# Interface chemistry of a minibinder against a PemK/MazF family toxin

The target is a type II toxin-antitoxin system PemK/MazF family toxin from Actinomycetota.

Target sequence: MPANRRGDCLERRGDRRHDRRGALVTPAQGDIWWAEAEDRRRPVLVVTRDEAVPVLGRILVAPVTRTVRGIPTEMPLDAADGLPQPCAASFDNLQPIRKSFLTDRLGSIRHRRYEICAALEALADC

Starting binder sequence: SIRRRAFRELRRAVRRAREEEGVESKPELYQILYDVLQRRAGGLSETEKLIVLEKFFNRVPSS

The two are predicted to dock like this:
């Protein structure tokens, strides 16, 4: 079901590449990827730093949605970042994800790494 | 606080890994520290452990 929870920043999938086990690209901090979960797929921003990615079973990602609330724990994203419409990576909803769920790299905001750090520091919990 | 205690445990673990075990690589260090959180911060969720670890490395100078 398409459901209201989708937040479909990348609804129009004109071209899909799926490579679960044979993926040769290692996720890197700042990357934006399609992530396929059991009941849906959505874009996510990779938050885990590069040196940790190969040694962790799951890495930290921020979901990317079209709901933009303009709060300090969001990073706004747009076409310059590889997304066809305005959206935001939500650090309020950070999730651990298996690397094998990342299917297609959409883009990267590696040049905005300090914003990733700032959004993470704005998060109050531990 | 809980986060402050976790940071203290991580700092001790870094010193031990470098001085007693000769750990040089950051990926190996990262794995060791995650395991420390698993043993000593069992009250934190997997998400919270990953967040704590990222924040820890954002603050640690390379010296």

However plausible, the structures and binding effects described here are all computed, not measured.

## Around target R49 and L120

The first variant combines Y to F at position 34, L to V at position 50 and E to R at position 54, and it ranks far worse than the starting binder, which remains the template. Originally, binder Y34 in helix 2 rests on target L56, and binder L50 in helix 3 covers target L56, L60 and P96. Binder E54 forms a salt bridge with target R49 and a hydrogen bond to its backbone. The variant cannot be placed reliably on the target. Setting one arginine against another is a likely cause, although the swaps are not tested separately here.

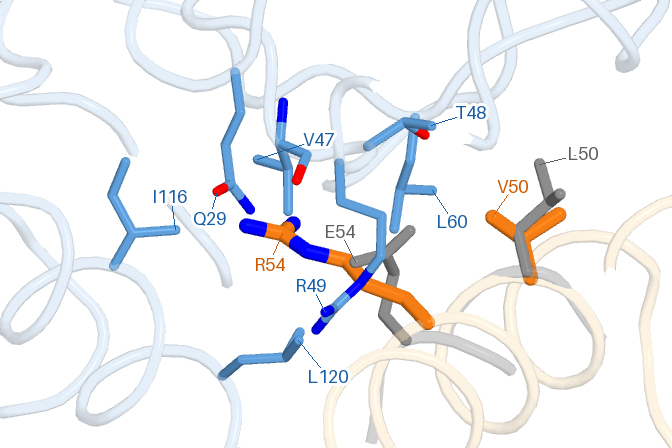
E to R at position 54 and L to V at position 50, overlaid on the template's pose, with old side chains gray, new ones orange and target residues, including T48, R49 and L60, blue. Throughout, dashed lines are the polar contacts of just the one model drawn; only those that persist from model to model count as bonds in the text.

Swapping E to T at position 24 and D to K at position 35 is predicted to strengthen binding, and this variant becomes the template. Neither position, one in a loop and the other in helix 2, touches the target consistently before or after. The binder becomes more positively charged, but the contacts do not explain the gain.

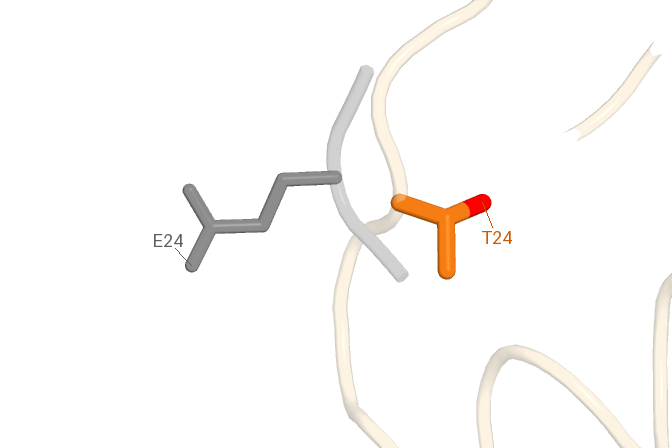
E to T at position 24, with no target residue near enough to be drawn.

With K to L at position 55, the binder ranks better, and the swap is carried forward. The helix 3 lysine only grazes target L120, L123 and A124, whereas leucine settles against target L120, E121 and A124. A branched hydrocarbon probably suits this stretch of target helix because it covers nonpolar atoms without the cost of drawing a charge out of water.

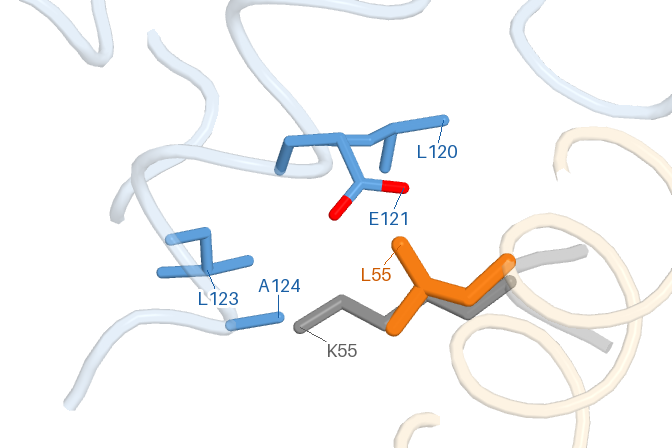
K to L at position 55, beside target L120, E121, L123 and A124.

Changing L to T at position 55 is predicted to weaken binding, so leucine stays. Threonine still meets target L120 but no longer reaches E121 or A124, suggesting that it is too short and polar for the site. Elsewhere, binder Y30 and L50 lose target L56. New contacts, from binder L50 to target P96 and from binder E54 to target Q29 and L120, apparently do not compensate.

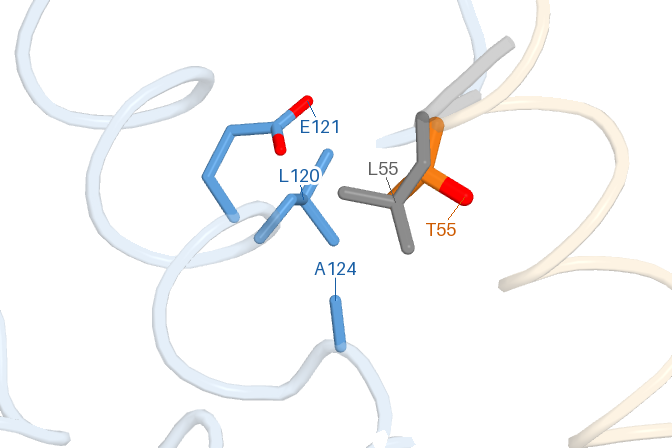
L to T at position 55, facing target L120, E121 and A124.

A variant carrying Y to W at position 30 and L to G at position 50 ranks far worse and is dropped. In the template, binder Y30 in helix 2 lies across target R49, A52 and L56, while binder L50 meets target L56 and L60. No dependable binding arrangement emerges for the variant. Glycine removes a nonpolar side chain and tends to destabilize helices, and tryptophan may crowd the tyrosine's site. Either could be responsible.

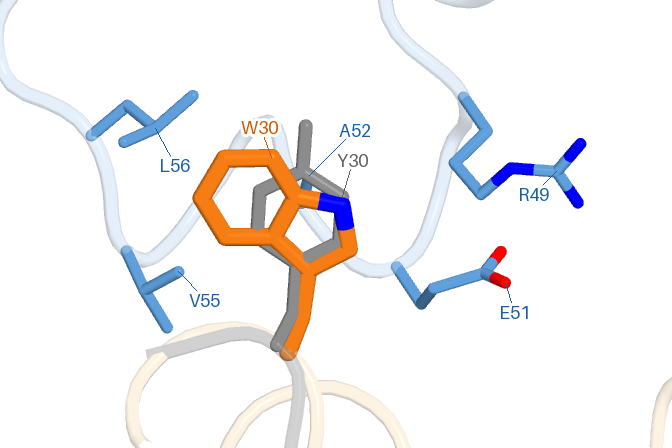
Y to W at position 30, among target R49, E51, A52, V55 and L56.

## The target's C-terminal helix and neighboring sites

Together, Q to K at position 31, L to M at position 55 and R to E at position 59 are predicted to weaken binding greatly, leaving the template unchanged. Binder K31 in helix 2 keeps the contact with target V55, while binder M55 holds target E121 and A124 but loses L120. At position 59 in helix 3, a salt bridge to target E121 gives way to neighboring negative charges. Binder Y30 and L50 also slip off target L56. Both repulsion and poorer packing may contribute.

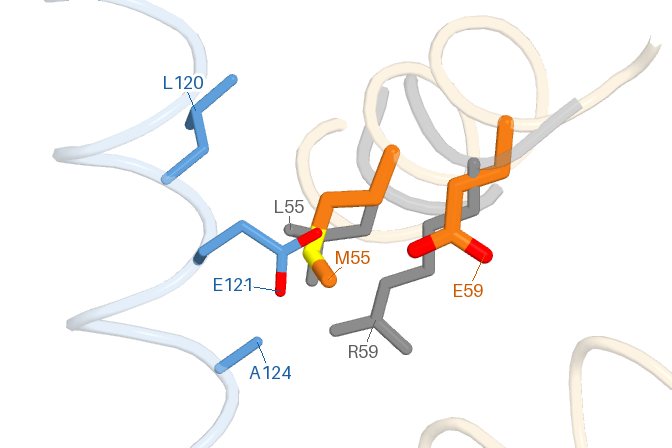
L to M at position 55 and R to E at position 59, with target L120, E121 and A124.

The variant with R to L at position 3 and I to V at position 51 ranks better and becomes the template. In helix 1, binder R3 touches target A124 and hydrogen-bonds to its backbone, whereas leucine has no lasting contact. In helix 3, binder I51 rests on target L94, but the smaller valine only brushes target L60, L94 and L120. Binder E54 gains a contact with target L120. Since both edited sites loosen their contacts, the structure offers no clear explanation.

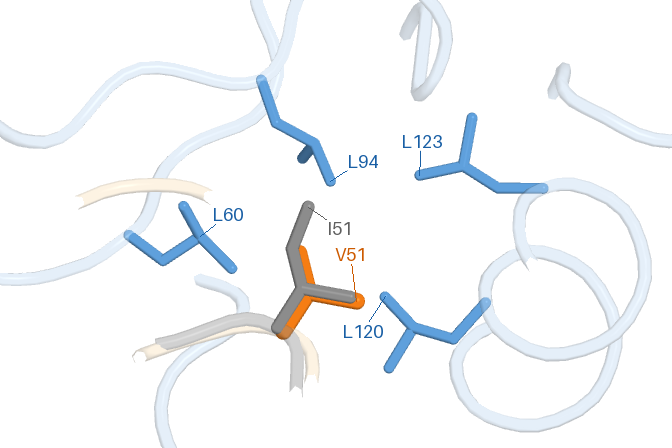
I to V at position 51, near target L60, L94, L120 and L123.

Pairing L to E at position 55 with N to R at position 58 is predicted to weaken binding sharply, and neither swap is kept. Of the leucine's partners, glutamate retains only target A124. Binder N58 in helix 3 hydrogen-bonds to target R49 and touches C117, and arginine exchanges these contacts for a salt bridge with target E121. Binder E46 also loses its salt bridge to target R58. The new ion pair seems insufficient to offset the combined losses.

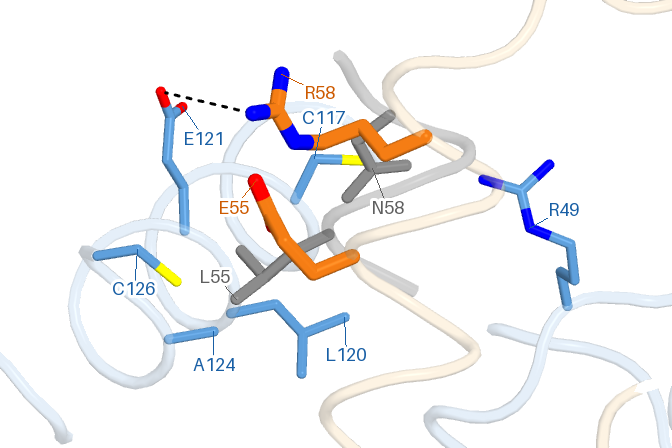
L to E at position 55 and N to R at position 58, with target R49, C117, L120, E121 and A124.

Introducing Y to M at position 30 and E to N at position 54 gives a variant that ranks far worse, so the template stands. Its placement on the target is uncertain. Methionine lacks the flat ring that spans target R49, A52 and L56. Asparagine is shorter than glutamate and neutral, so it cannot form the salt bridge with target R49. Either loss, or both, could account for the result.

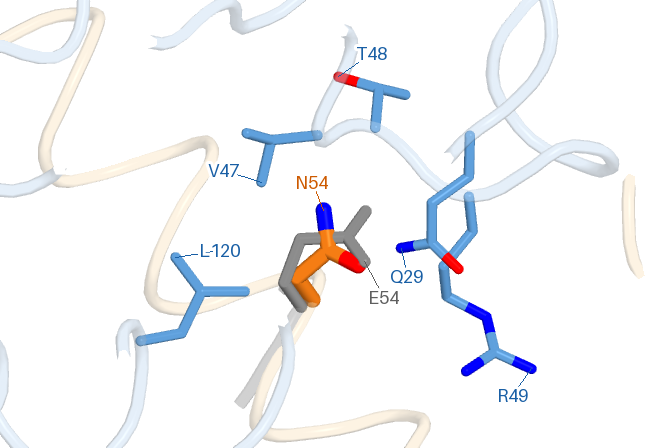
E to N at position 54, surrounded by target Q29, V47, T48, R49 and L120.

The combination of K to D at position 26, Q to K at position 31 and L to K at position 55 ranks far worse and is set aside. In helix 2, binder D26 brings a negative charge close to target E51, while binder K31 still touches target V55. Binder K55 hydrogen-bonds to the backbone of target L120 but gives up the leucine's packing. That loss fits the earlier preference for leucine over lysine, though the other swaps may add to the penalty.

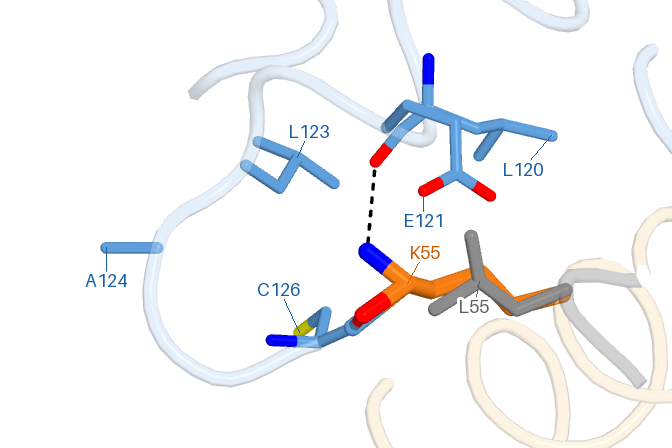
L to K at position 55, next to target L120, E121, L123, A124 and C126.

Swapping K to L at position 26 and N to M at position 58 is predicted to weaken binding, and the template is retained. Binder L26 stays against target E51. Binder M58 spreads over target C117, L120 and E121 but forfeits the hydrogen bond to target R49. Binder L50 also loses target L56, and binder E54 loses target L120. A well-placed hydrogen bond may be worth more here than broader nonpolar contact, but position 58 is not tested alone.

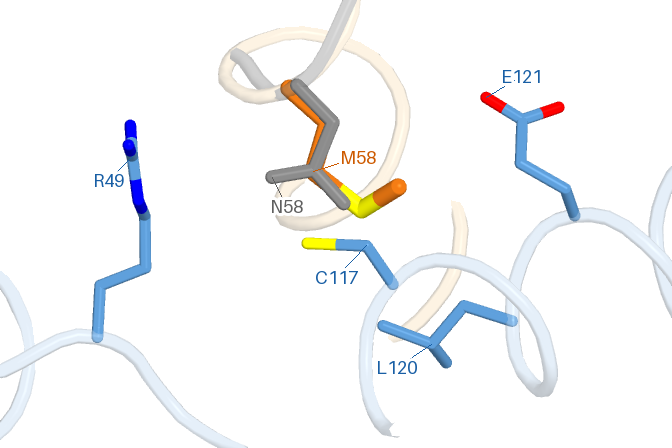
N to M at position 58, alongside target R49, C117, L120 and E121.

## The target surface from R49 to L60

With L to Y at position 50 and F to E at position 57, the variant ranks about the same and is not adopted. Tyrosine keeps the leucine's contacts with target L56 and L60 and extends to target R58 and P96, both of which binder E46 loses. Farther along helix 3, binder E57 lies against target R49 as phenylalanine does, with no salt bridge seen. Gains and losses may simply cancel.

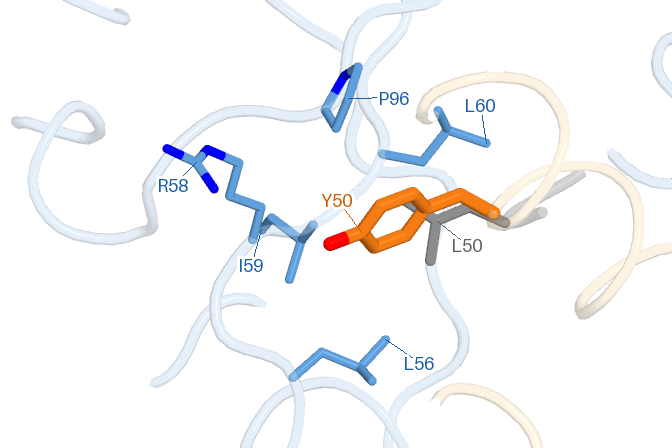
L to Y at position 50, with target L56, R58, I59, L60 and P96.

Changing Y to L at position 30 and E to K at position 54 is predicted to weaken binding severely, and both swaps are discarded. No trustworthy model of the complex results. Leucine removes the aromatic ring beside target R49, and lysine replaces that arginine's acidic partner with a like charge. This resembles the earlier variants lacking Y30 or E54 and suggests that the region anchors the binder, although each of those variants carries several swaps.

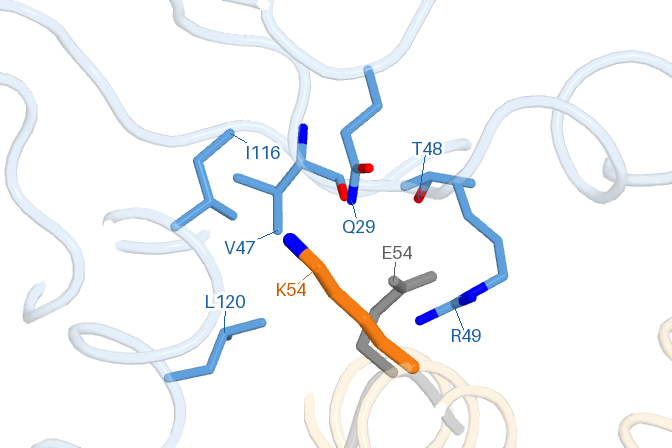
E to K at position 54, superimposed on the template's pose near target Q29, T48, R49 and L120.

A variant with L to R at position 3, K to H at position 26 and L to M at position 50 ranks worse and is not carried forward. Binder R3 recovers its hydrogen bond to the backbone of target A124, and binder H26 remains on target E51. Binder M50 keeps target L60 but shifts from L56 to I59, while binder E54 loses target L120. The altered packing may matter, and restoring the hydrogen bond does not prevent the decline.

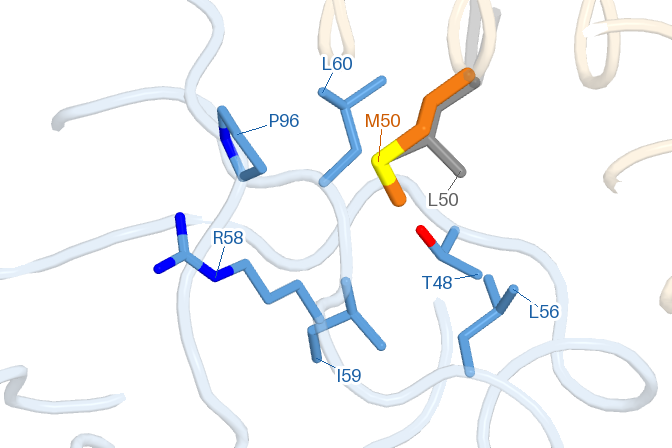
L to M at position 50, among target T48, L56, R58, I59, L60 and P96.

## Binder helix 2 and the target patch at L94

The swaps Q to M at position 31 and R to Y at position 59 leave predicted binding essentially unchanged, and the template stays. Methionine touches target V55 as glutamine does. Tyrosine gives up the salt bridge to target E121 and finds no regular partner. Either that bridge contributes little, or the more nonpolar residue at position 31 makes up for it.

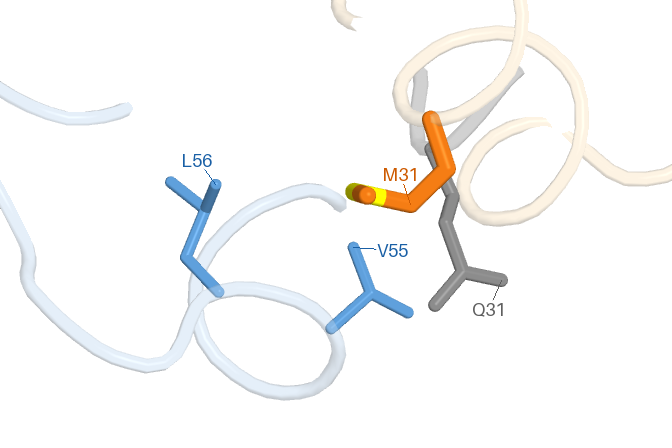
Q to M at position 31, beside target V55 and L56.

On its own, Y to F at position 34 ranks level with the template, so tyrosine is retained. Phenylalanine rests on target L56, which the tyrosine does not touch consistently in this template. The hydroxyl appears dispensable, which points to positions 50 and 54 as the likelier sources of the first variant's poor ranking.

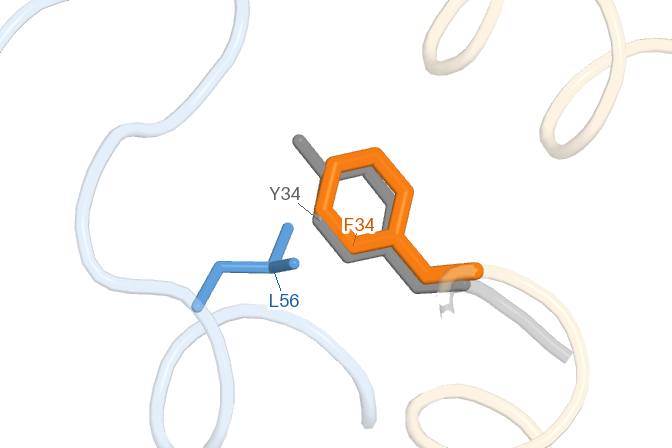
Y to F at position 34, next to target L56.

Combining K to A at position 26, Q to L at position 31 and P to M at position 61 is predicted to strengthen binding, and all are carried into the template. The partners stay the same: binder A26 meets target E51, binder L31 meets target V55, and loop position 61 has no persistent contact. Leucine may match the nonpolar valine better than glutamine does, and alanine favors a helix, but no single swap can be credited.

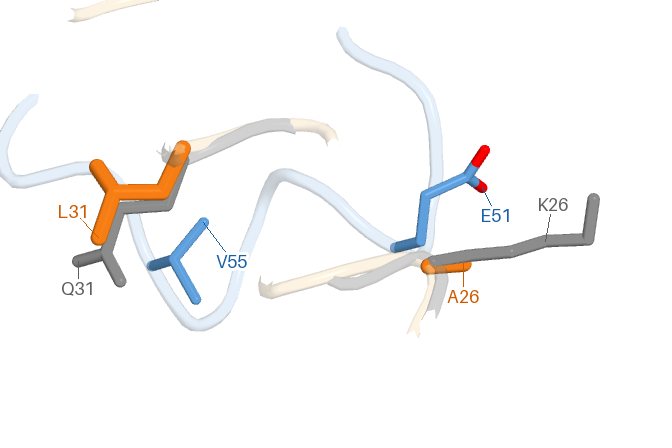
K to A at position 26 and Q to L at position 31, opposite target E51 and V55.

Swapping A to E at position 26 makes little difference to the ranking, and alanine stays. Glutamate still touches target E51 despite their like charges, and binder N58 gains a hydrogen bond to target R113. Water may screen the repulsion, or the new bond may balance it.

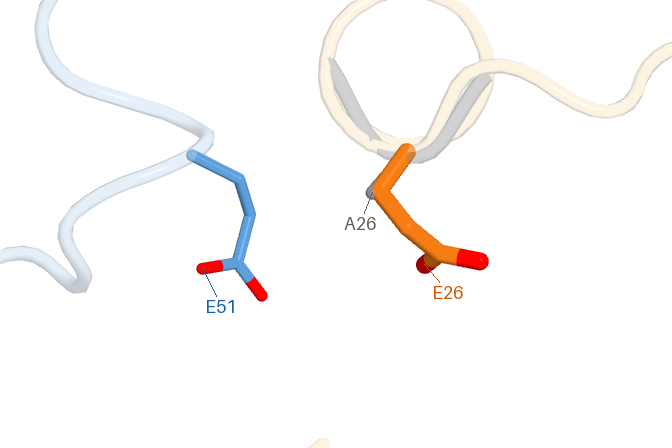
A to E at position 26, facing target E51.

The swap T to F at position 47 is predicted to weaken binding greatly and is not kept. The helix 3 threonine touches target L94, whereas phenylalanine reaches target L60, L94 and P96. However, binder E46 loses its salt bridge with target R58 and its contact with P96, and binder V51 parts from target L123. The bulky ring probably makes room for itself by displacing its neighbors.

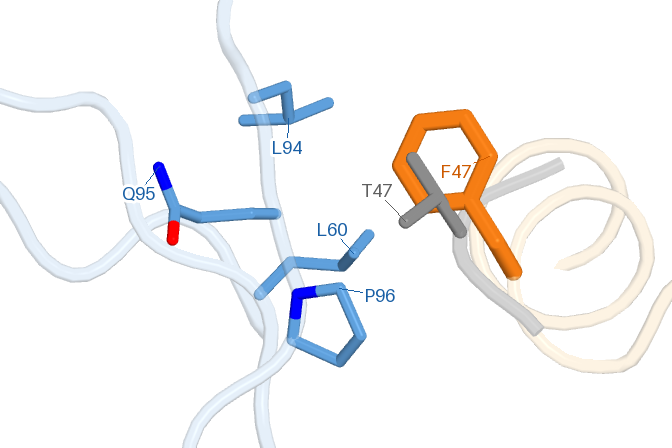
T to F at position 47, with target L60, L94, Q95 and P96.

## The interface as a whole

The best design is the last template, which ranks far better than the starting binder and has a confidently predicted interface. It carries R to L at position 3, E to T at position 24, K to A at position 26, Q to L at position 31, D to K at position 35, I to V at position 51, K to L at position 55 and P to M at position 61.

Final binder sequence: SILRRAFRELRRAVRRAREEEGVTSAPELYLILYKVLQRRAGGLSETEKLVVLELFFNRVMSS

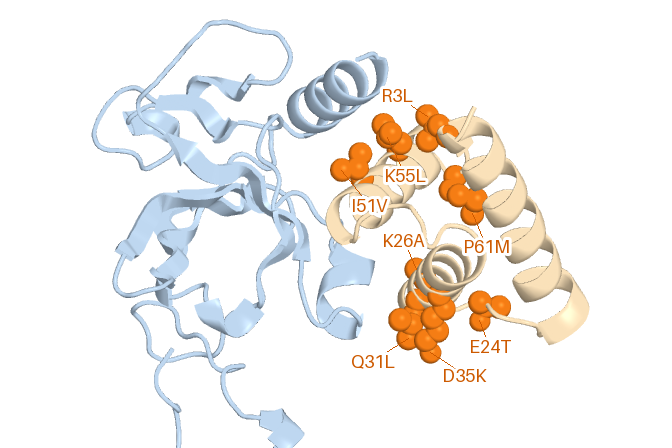
The whole final complex, with the target pale blue, the binder pale orange and side chains that differ from the start as orange spheres.

The predictions favor a binder whose helices 2 and 3 surround target R49 and cover the nonpolar patches nearby. Binder E54 supplies the opposite charge, N58 a hydrogen bond and Y30 an aromatic face, though the evidence for each comes from combined swaps. The clearest individual preference is for leucine at position 55, against target L120, E121 and A124. Leucine also suits position 50, over target L56 and L60, where tyrosine is tolerated in one combination, and it is part of a favorable set of swaps at position 31, against target V55. Position 47 does better with a compact threonine than with a large ring, while positions 26, 34, 57 and 59 allow some variation.

The same predictions argue against a positive or neutral replacement for binder E54, losing the tyrosine at position 30, shrinking position 50, placing a polar or charged side chain at position 55 and adding bulk at position 47. They favor preserving the arrangement around target R49 and the adjoining packing over adding contacts at its expense.